Side-chain preferences of a minibinder against a DUF6503 family protein

The target is a DUF6503 family protein from Bacteroidota, or possibly one domain of it. The site is a broad surface formed mainly by β-strands and rich in aliphatic and aromatic side chains, with loops contributing further polar and charged residues.

Target sequence: MMQKLLDPGLNYEYLGEASFNEREYHTIKITFNQIGDKPTDIYQIYLNKETLLVDRFLFTVADKGVMDTPLLMEIKYEEIEGKLIPSHRRYKKSSWDANVIDAPWIEVKWSDIRFNNDLTIEDLEKSQ

The binder has 64 residues and meets the site through two helices and a C-terminal loop.

Starting binder sequence: QSEKELMNRLMKRVVKNFKYPLSLFGVDDDDDDDDDDDEDEIKRKLKKAIKRLPRIFAPPYLFQ

Predicted starting complex, target first:
């Protein structure tokens, strides 16, 4: 019997609405309580008001020291056999206003997600 | 307050978005009844989903 003990230490804040590519979004900032001196990750979620999908988000990678400038992830969904599949993703450095740098996107292909799934499934299969 | 209720609805939607990709890889989600979640439960589910988010959407070398 697991205890329902601790505040998860996650905070979220509504930042208002934003518009990108003629689409309207709810913007939500997610942070974590800081423990000691270690930086914690920050996520800024864009929830598409029409589709109700998260197709954009900003994130940091604190373990790799990526904190001053976040990365913007963009996600394209395709409907395959009644499921929405995140078939195409790309990311690169961005401001917190989602103004990306002038550089090529790093593309994440469907085949790459199968590699991540294989690794993720091995990591997750220990939970049964 | 009505603002808090609206925020909870939005966050429940965000949680569903982050959990949905996990179902594509055969990961079962034990917490299927989201309508009764309070704020602490939403935060717990979101924290769990966010820890897996980079592995689902980004290549593994970003997290080595």
């Amino acid at each position: 019997m697991m205890q329902k003990l601790l505040d998860p230490g996650l905070n979220y804040e509504y930042l208002g609405e934003a518009s990108f590519n003629e689409r309207e979004y709810h913007t939500i900032k997610i942070t974590f309580n800081q423990i000691g001196d270690k930086p914690t990750d920050i996520y800024q979620i864009y929830l598409n008001k029409e589709t109700l999908l998260v197709d954009r988000f900003l994130f940091t990678v604190a373990d790799k020291g990526v904190m001053d400038t976040p990365l913007l992830m963009e996600i394209k969904y395709e409907e395959i056999e009644g499921k929405l599949i995140p078939s195409h993703r790309r990311y690169k450095k961005s401001s917190w206003d989602a103004n990306v740098i002038d550089a090529p996107w790093i593309e994440v292909k469907w085949s790459d997600i199968r590699f991540n799934n294989d690794l993720t499934i091995e990591d997750l299969e220990k939970s049964q | 307050q009505s603002e808090k209720e609206l925020m909870n609805r939005l966050m429940k939607r965000v949680v569903k978005n982050f959990k949905y990709p996990l179902s594509l890889f055969g990961v079962d989600d034990d917490d299927d009844d989201d309508d009764d979640d309070d704020e602490d439960e939403i935060k717990r589910k979101l924290k769990k989903a966010i820890k897996r988010l980079p592995r689902i959407f980004a290549p593994p070398y970003l997290f080595q």

All structures and binding outcomes here come from computation, not experiment. Each mutant is built on, and compared with, the best design so far, called the incumbent. Mutations are always in the binder, and because they come in threes, their individual effects can only be inferred.

1. The first mutant changes leucine 6 to phenylalanine, proline 21 to methionine and lysine 47 to arginine. The predicted outcome is a large gain of affinity. Phe6 packs against the target's Tyr14 and His26, where leucine made no steady contact. Arg47 keeps the hydrogen bond to the backbone of target Pro8, adding a salt bridge to Asp7 and packing against Phe32. Met21 only grazes the target, but replacing proline may steady the first helix. All three mutations are carried forward.

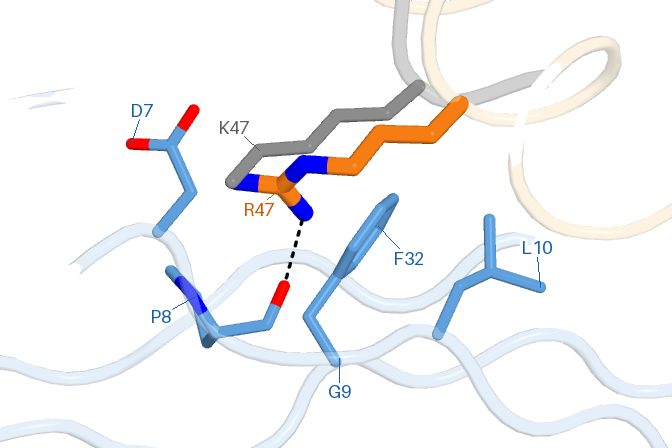
Lysine 47 to arginine near target Asp7, Pro8 and Phe32, with the old side chain gray, the new one orange and target residues blue. In every panel, a dashed line is a polar contact in that particular model; some don't hold up in repeat predictions, and the text doesn't count them.

2. Changing glycine 26 to alanine, lysine 43 to leucine and leucine 53 to glutamate has a strongly unfavorable predicted effect on binding. The mutant has no reliable pose, so only the old contacts offer clues. Lys43 lay against target Leu10 and Tyr12 and hydrogen-bonded to the Leu10 backbone, which a leucine side chain cannot do. Glu53 would also bring charge near a hydrophobic surface. The incumbent stays.

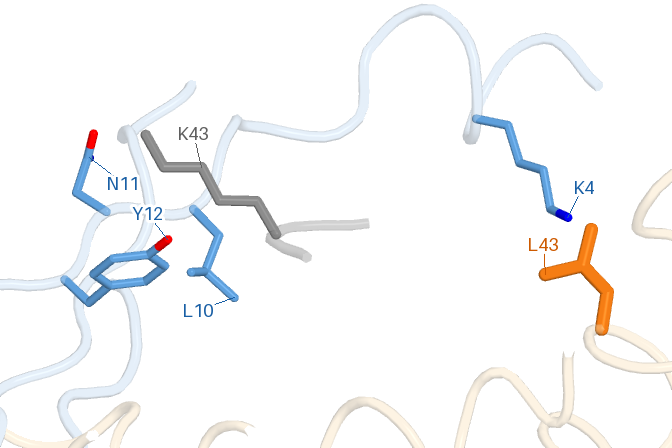
Lysine 43 to leucine, overlaid on the earlier pose near target Leu10 and Tyr12.

3. The combination of asparagine 17 to glutamine, phenylalanine 25 to leucine and phenylalanine 63 to methionine seems, in the model, to hurt binding. Gln17 preserves the hydrogen bonds to the backbone of target Leu52 and Val54 and adds one to Tyr77. However, Leu25 keeps only target Trp110, losing Ile113 and Asn117, and Met63 leaves target Phe59. Removing two aromatic rings plausibly outweighs the added bond, and the mutant is dropped.

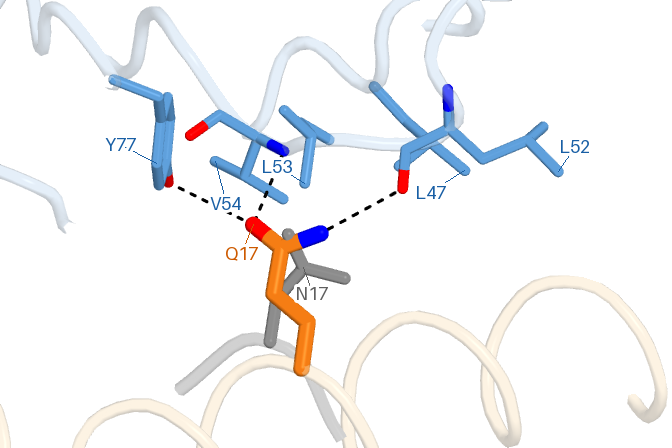
Asparagine 17 to glutamine beside target Leu52, Val54 and Tyr77.

4. Relative to the incumbent, changing glycine 26 to asparagine, isoleucine 42 to tyrosine and isoleucine 50 to tyrosine sharply reduces predicted binding. No dependable pose emerges. Ile50 sat among the target's Ile30, Phe32 and Tyr43, where a tyrosine may be too bulky. Gly26 had no steady target contact, but its loop may need glycine's backbone freedom. None of these mutations is kept.

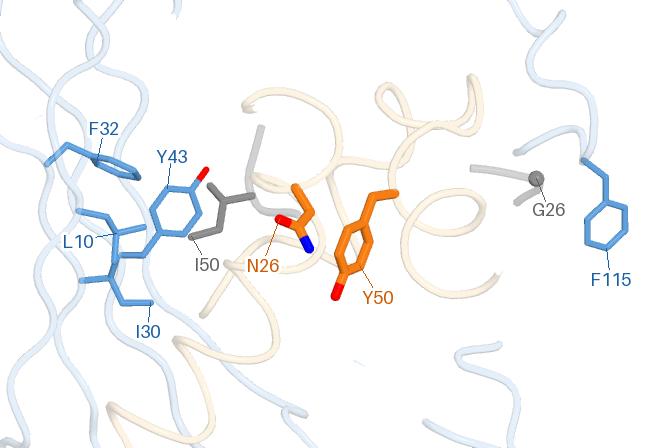
Isoleucine 50 to tyrosine and glycine 26 to asparagine, overlaid on the earlier pose with target Ile30, Phe32, Tyr43 and Phe115.

5. For isoleucine 42 to valine, lysine 43 to histidine and leucine 53 to aspartate, the prediction is a large loss of affinity. The binder cannot be placed with confidence. Ile42 and Leu53 only brushed the target, whereas histidine may lack the reach for Lys43's bond to the target Leu10 backbone. As in mutant 2, however, an acid at position 53 is an equally possible cause. The incumbent stands.

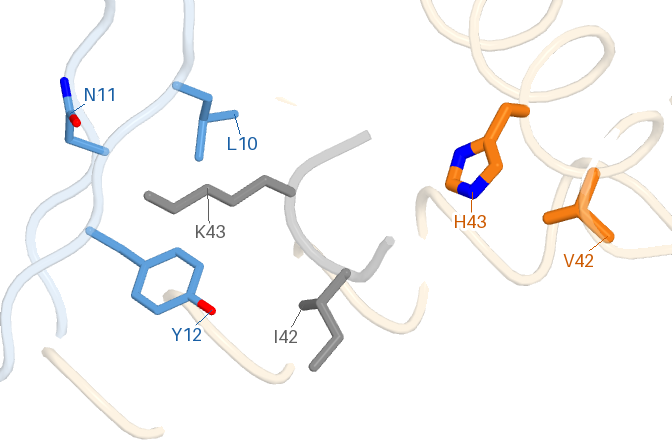
Lysine 43 to histidine and isoleucine 42 to valine, overlaid on the earlier pose by target Leu10 and Tyr12.

6. Changing methionine 11 to leucine, tyrosine 20 to phenylalanine and phenylalanine 57 to leucine has a favorable predicted effect on binding. Leu11 retains the packing against target Tyr12 and Ile28 with a less flexible side chain. Phe20 trades contacts with target Leu84 for packing on Lys83. Leu57 stays against target Phe57 and Arg89, exchanges Met73 for Ile75, and forms a backbone hydrogen bond to Arg89. These conservative changes may refine the hydrophobic fit, and the mutant becomes the incumbent.

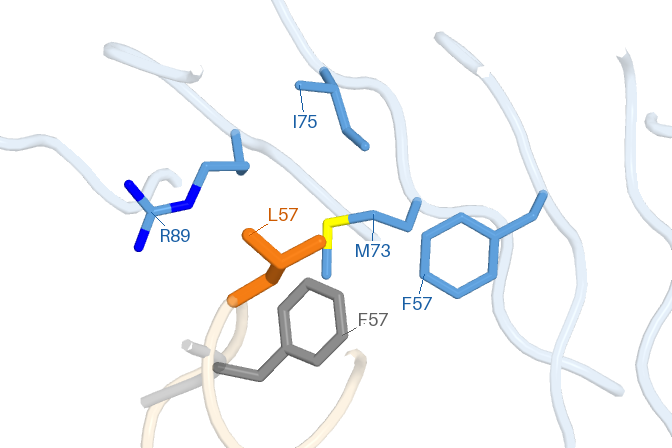
Phenylalanine 57 to leucine among target Phe57, Met73, Ile75 and Arg89.

7. Together, arginine 13 to isoleucine, lysine 51 to glutamate and phenylalanine 63 to tyrosine appear to hurt modelled binding. Ile13 adds target Leu47 to the existing Leu52 contact. Glu51, however, loses the packing against target Phe32 that lysine's longer chain supplied, and Tyr63 leaves target Phe59, only skimming Val61 and Asp63. These losses probably outweigh the gain, and the mutant is set aside.

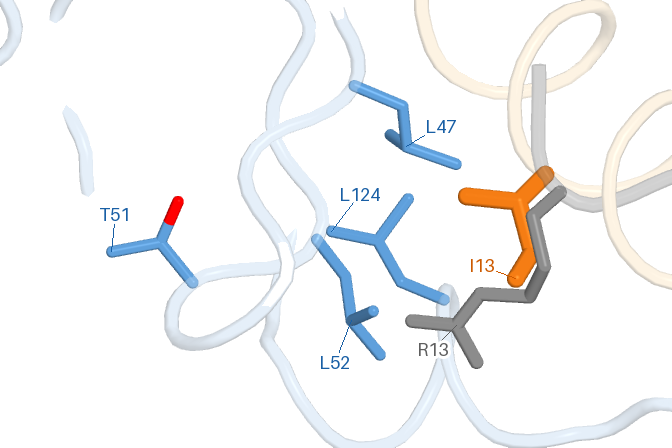
Arginine 13 to isoleucine near target Leu47 and Leu52.

8. With leucine 10 to phenylalanine, arginine 13 to lysine and phenylalanine 25 to tyrosine, predicted binding falls far below the incumbent's. Binder Leu10 fitted among the target's Tyr14, His26, Ile28 and Leu47, but phenylalanine reaches only His26 and Leu47, suggesting that a flat ring suits this hollow poorly. Lys13 keeps the contact with target Leu52. Tyr25 gains a hydrogen bond to target Arg89, yet the set fails to displace the incumbent.

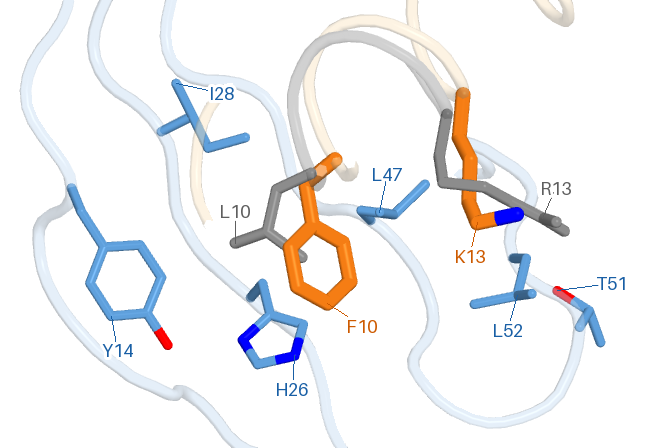
Leucine 10 to phenylalanine and arginine 13 to lysine, with target Tyr14, His26, Ile28, Leu47 and Leu52.

9. The next mutant changes leucine 11 to glutamine, serine 23 to aspartate and leucine 57 to isoleucine. Its predicted outcome is a large loss of affinity, without a trustworthy pose. Gln11 would put a polar amide where leucine covered target Tyr12 and Ile28. The β-branched Ile57 may disturb the helix end and its backbone bond to target Arg89. Ser23 had no steady contact to lose. The mutant is discarded.

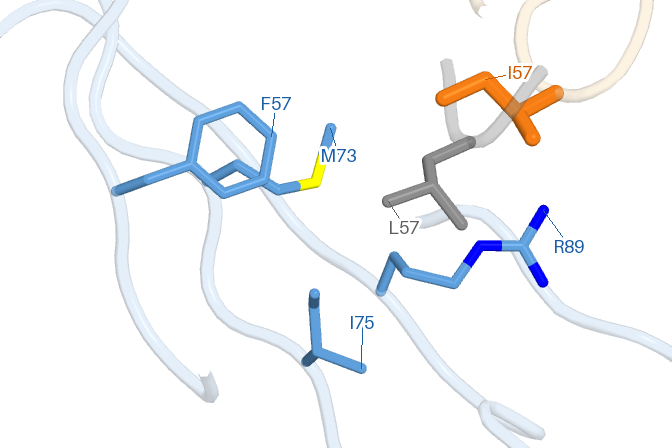
Leucine 57 to isoleucine, overlaid on the earlier pose among target Phe57, Ile75 and Arg89.

10. The computed effect of phenylalanine 6 to isoleucine, phenylalanine 25 to tryptophan and isoleucine 50 to leucine is unfavorable for binding. Ile6 loses target Tyr14 and His26, which leucine also failed to engage, so a ring appears to suit this position. Trp25 adds target Pro86 to its Trp110 contact. Leu50 gives up target Ile45 while gaining a backbone hydrogen bond to Tyr43. The incumbent is retained.

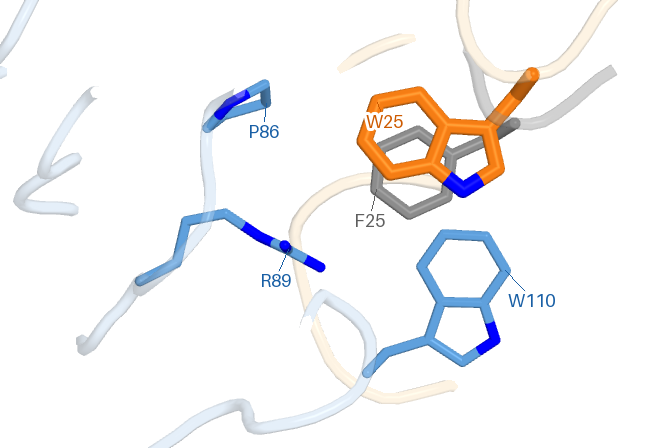
Phenylalanine 25 to tryptophan beside target Pro86, Arg89 and Trp110.

11. Introducing glycine 26 to tyrosine, lysine 43 to tryptophan and arginine 55 to asparagine seems to hurt predicted binding severely. No convincing pose is found. A bulky indole replaces the slender lysine that lay along target Pro8, Leu10 and Tyr12, and neutral Asn55 cannot keep the salt bridge to target Asp63. The loop also loses its glycine. Any of these could be responsible, and none is carried forward.

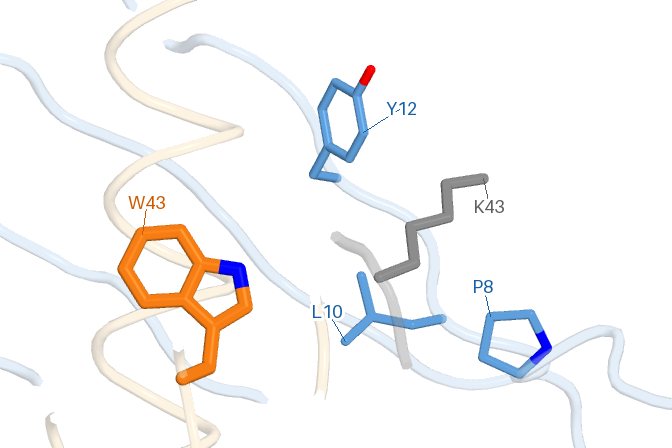
Lysine 43 to tryptophan, overlaid on the earlier pose by target Pro8, Leu10 and Tyr12.

12. Against the incumbent, phenylalanine 20 to methionine, lysine 43 to arginine and leucine 57 to glutamate greatly reduce predicted binding. Arg43 reproduces lysine's contacts, and Met20 moves from target Lys83 to Tyr77 and Pro86. Glu57 abandons target Phe57, Ile75 and Arg89, merely brushing Lys64, and the pose shifts. A carboxylate's poor fit to this largely nonpolar patch is a likely contributor. The incumbent remains.

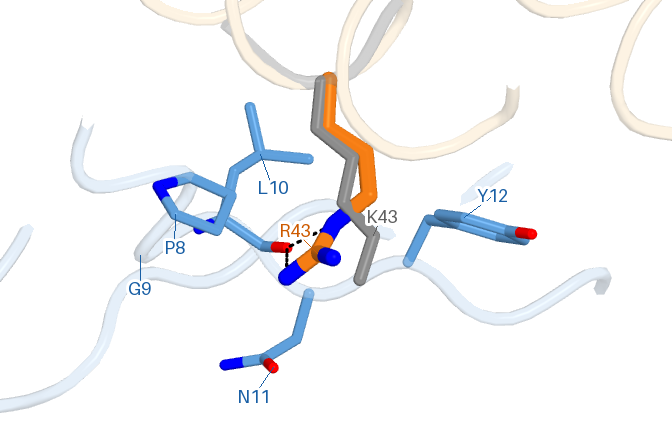
Lysine 43 to arginine alongside target Pro8, Leu10 and Tyr12.

13. For asparagine 8 to phenylalanine, arginine 47 to glutamine and phenylalanine 63 to arginine, the predicted outcome is a loss of affinity. Phe8, like asparagine, scarcely reaches target Tyr12. Gln47 still packs against target Phe32 but loses the hydrogen bond to the Pro8 backbone. Arg63 gives up target Phe59 and Val61, while binder Pro59 and Leu62 leave target Tyr91, suggesting a loosened terminal loop. The mutant is not kept.

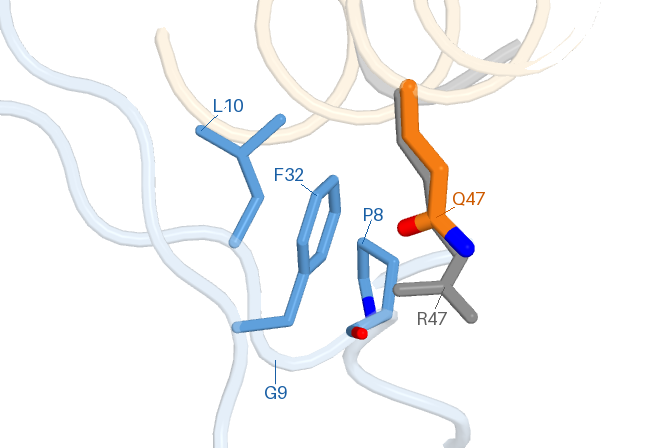
Arginine 47 to glutamine near target Pro8 and Phe32.

14. Changing asparagine 17 to methionine, phenylalanine 18 to tyrosine and serine 23 to asparagine is predicted to be very unfavorable for binding. Met17 packs nearby but cannot form asparagine's hydrogen bonds to the target's Val54 backbone and Tyr77. Tyr18 largely withdraws from target Ile45 and Val54, perhaps because its hydroxyl finds no partner there. Asn23 only grazes target Asn117. The incumbent is unchanged.

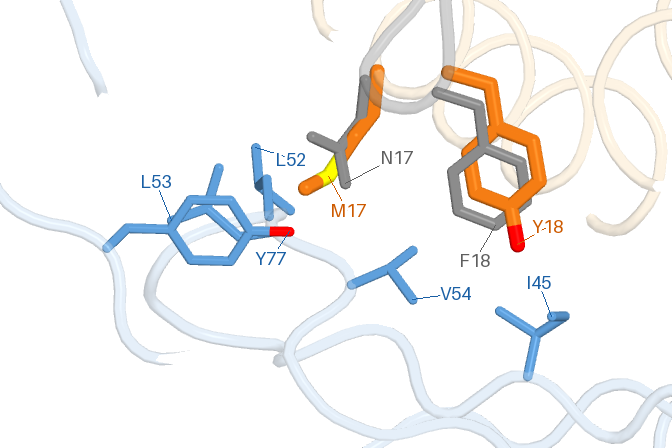
Asparagine 17 to methionine and phenylalanine 18 to tyrosine, with target Ile45, Val54 and Tyr77.

15. In the model, phenylalanine 18 to arginine, phenylalanine 25 to tyrosine and glutamate 39 to asparagine seem to hurt binding badly. The pose becomes uncertain. Arg18 would place a charge against target Ile45 and Val54, and Asn39 may be too short to keep glutamate's hydrogen bond to target Tyr12. Tyr25 allowed a defined pose in mutant 8, so it is a less likely cause. The mutant is dropped.

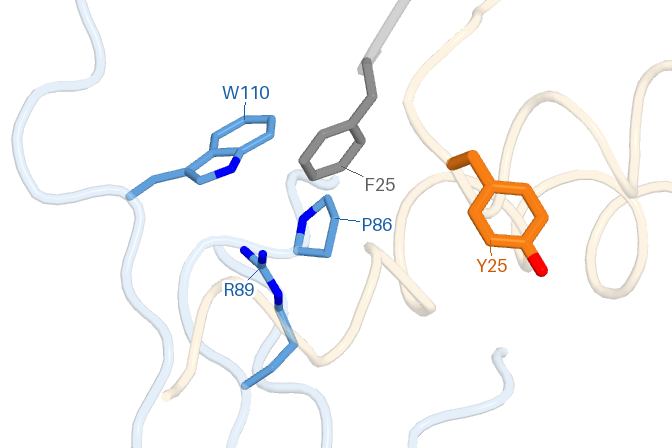
Phenylalanine 25 to tyrosine, overlaid on the earlier pose near target Pro86, Arg89 and Trp110.

16. Serine 23 to threonine, phenylalanine 25 to tyrosine and leucine 57 to glutamate together reduce predicted binding relative to the incumbent. Thr23 only skims target Leu119. Tyr25 hydrogen-bonds to target Arg89 but leaves Trp110. Glu57 forms a salt bridge with the same arginine and touches target Met73, but loses target Phe57 and Ile75, and the pose shifts. The polar gains apparently do not repay the lost packing, so the incumbent stays.

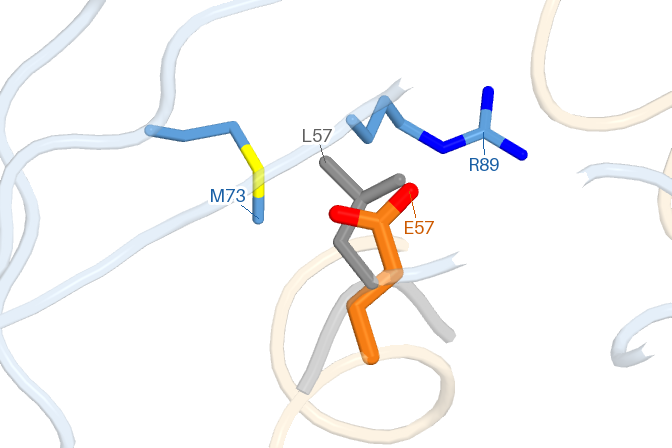
Leucine 57 to glutamate near target Met73 and Arg89, with the old binder overlaid on the new pose.

17. Changing arginine 44 to lysine, leucine 57 to phenylalanine and tyrosine 61 to methionine gives a predicted loss of affinity. Lys44 loses a marginal contact with target Pro8, and Met61 trades light contacts for a backbone hydrogen bond to target Lys64. Binder Phe57 adds target Met73 but lacks leucine's backbone bond to Arg89. Because phenylalanine made that bond in the starting design, these contacts do not fully explain the result. The incumbent holds.

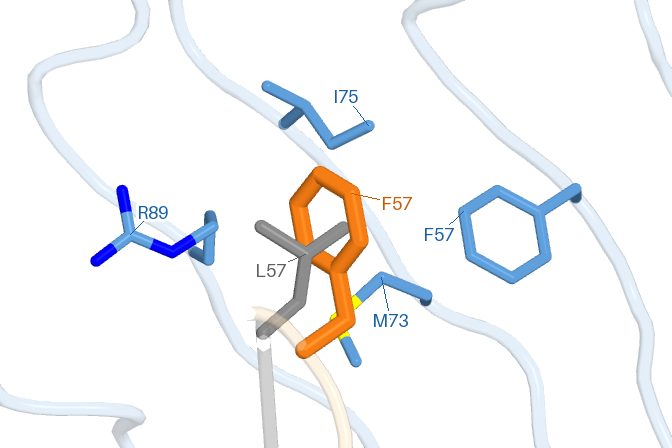
Leucine 57 to phenylalanine among target Phe57, Met73, Ile75 and Arg89.

The best design overall is mutant 6, which carries Phe6, Leu11, Phe20, Met21, Arg47 and Leu57. It is predicted to bind far better than the starting design, with a confidently modelled interface.

Final binder sequence: QSEKEFMNRLLKRVVKNFKFMLSLFGVDDDDDDDDDDDEDEIKRKLRKAIKRLPRILAPPYLFQ

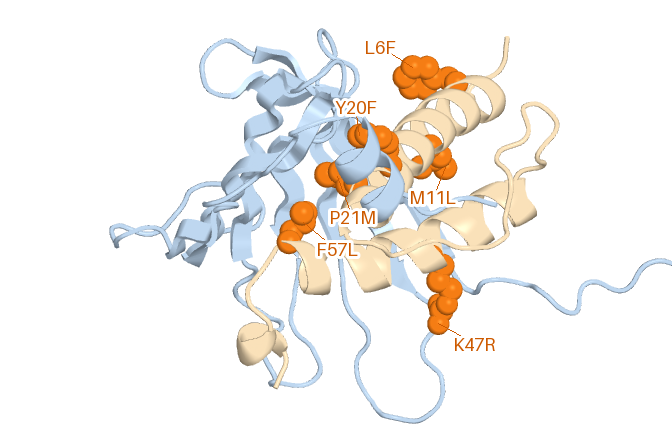
The final complex, with the target pale blue, the binder pale orange and side chains that differ from the start as orange spheres.

The predictions favor a broad hydrophobic face with a few well-placed polar contacts, although no mutation is tested alone. On the binder's first helix, they favor an aromatic ring at position 6 against target Tyr14 and His26, leucines at 10 and 11 around target Ile28, and phenylalanines at 18, against target Ile45 and Val54, and at 25, against target Trp110. Position 17 appears to need an amide that can bond to the target's Val54 backbone.

On the second helix, they favor Lys43 and Arg47, long basic residues that reach the backbone of target Leu10 and Pro8, and Arg55 opposite target Asp63. Ile50 covers target Ile30, Tyr43 and Ile45, while Leu57 lies against target Phe57, Ile75 and Arg89. In the terminal loop, Leu62 and Phe63 supply nonpolar cover for target Phe59.

The predictions argue against polar or charged side chains at binder positions 11, 18, 53 and 57, rings at 10, 43 and 50, and replacing Gly26 or Phe63. Added hydrogen bonds and salt bridges do not appear to compensate for lost hydrophobic packing on this target.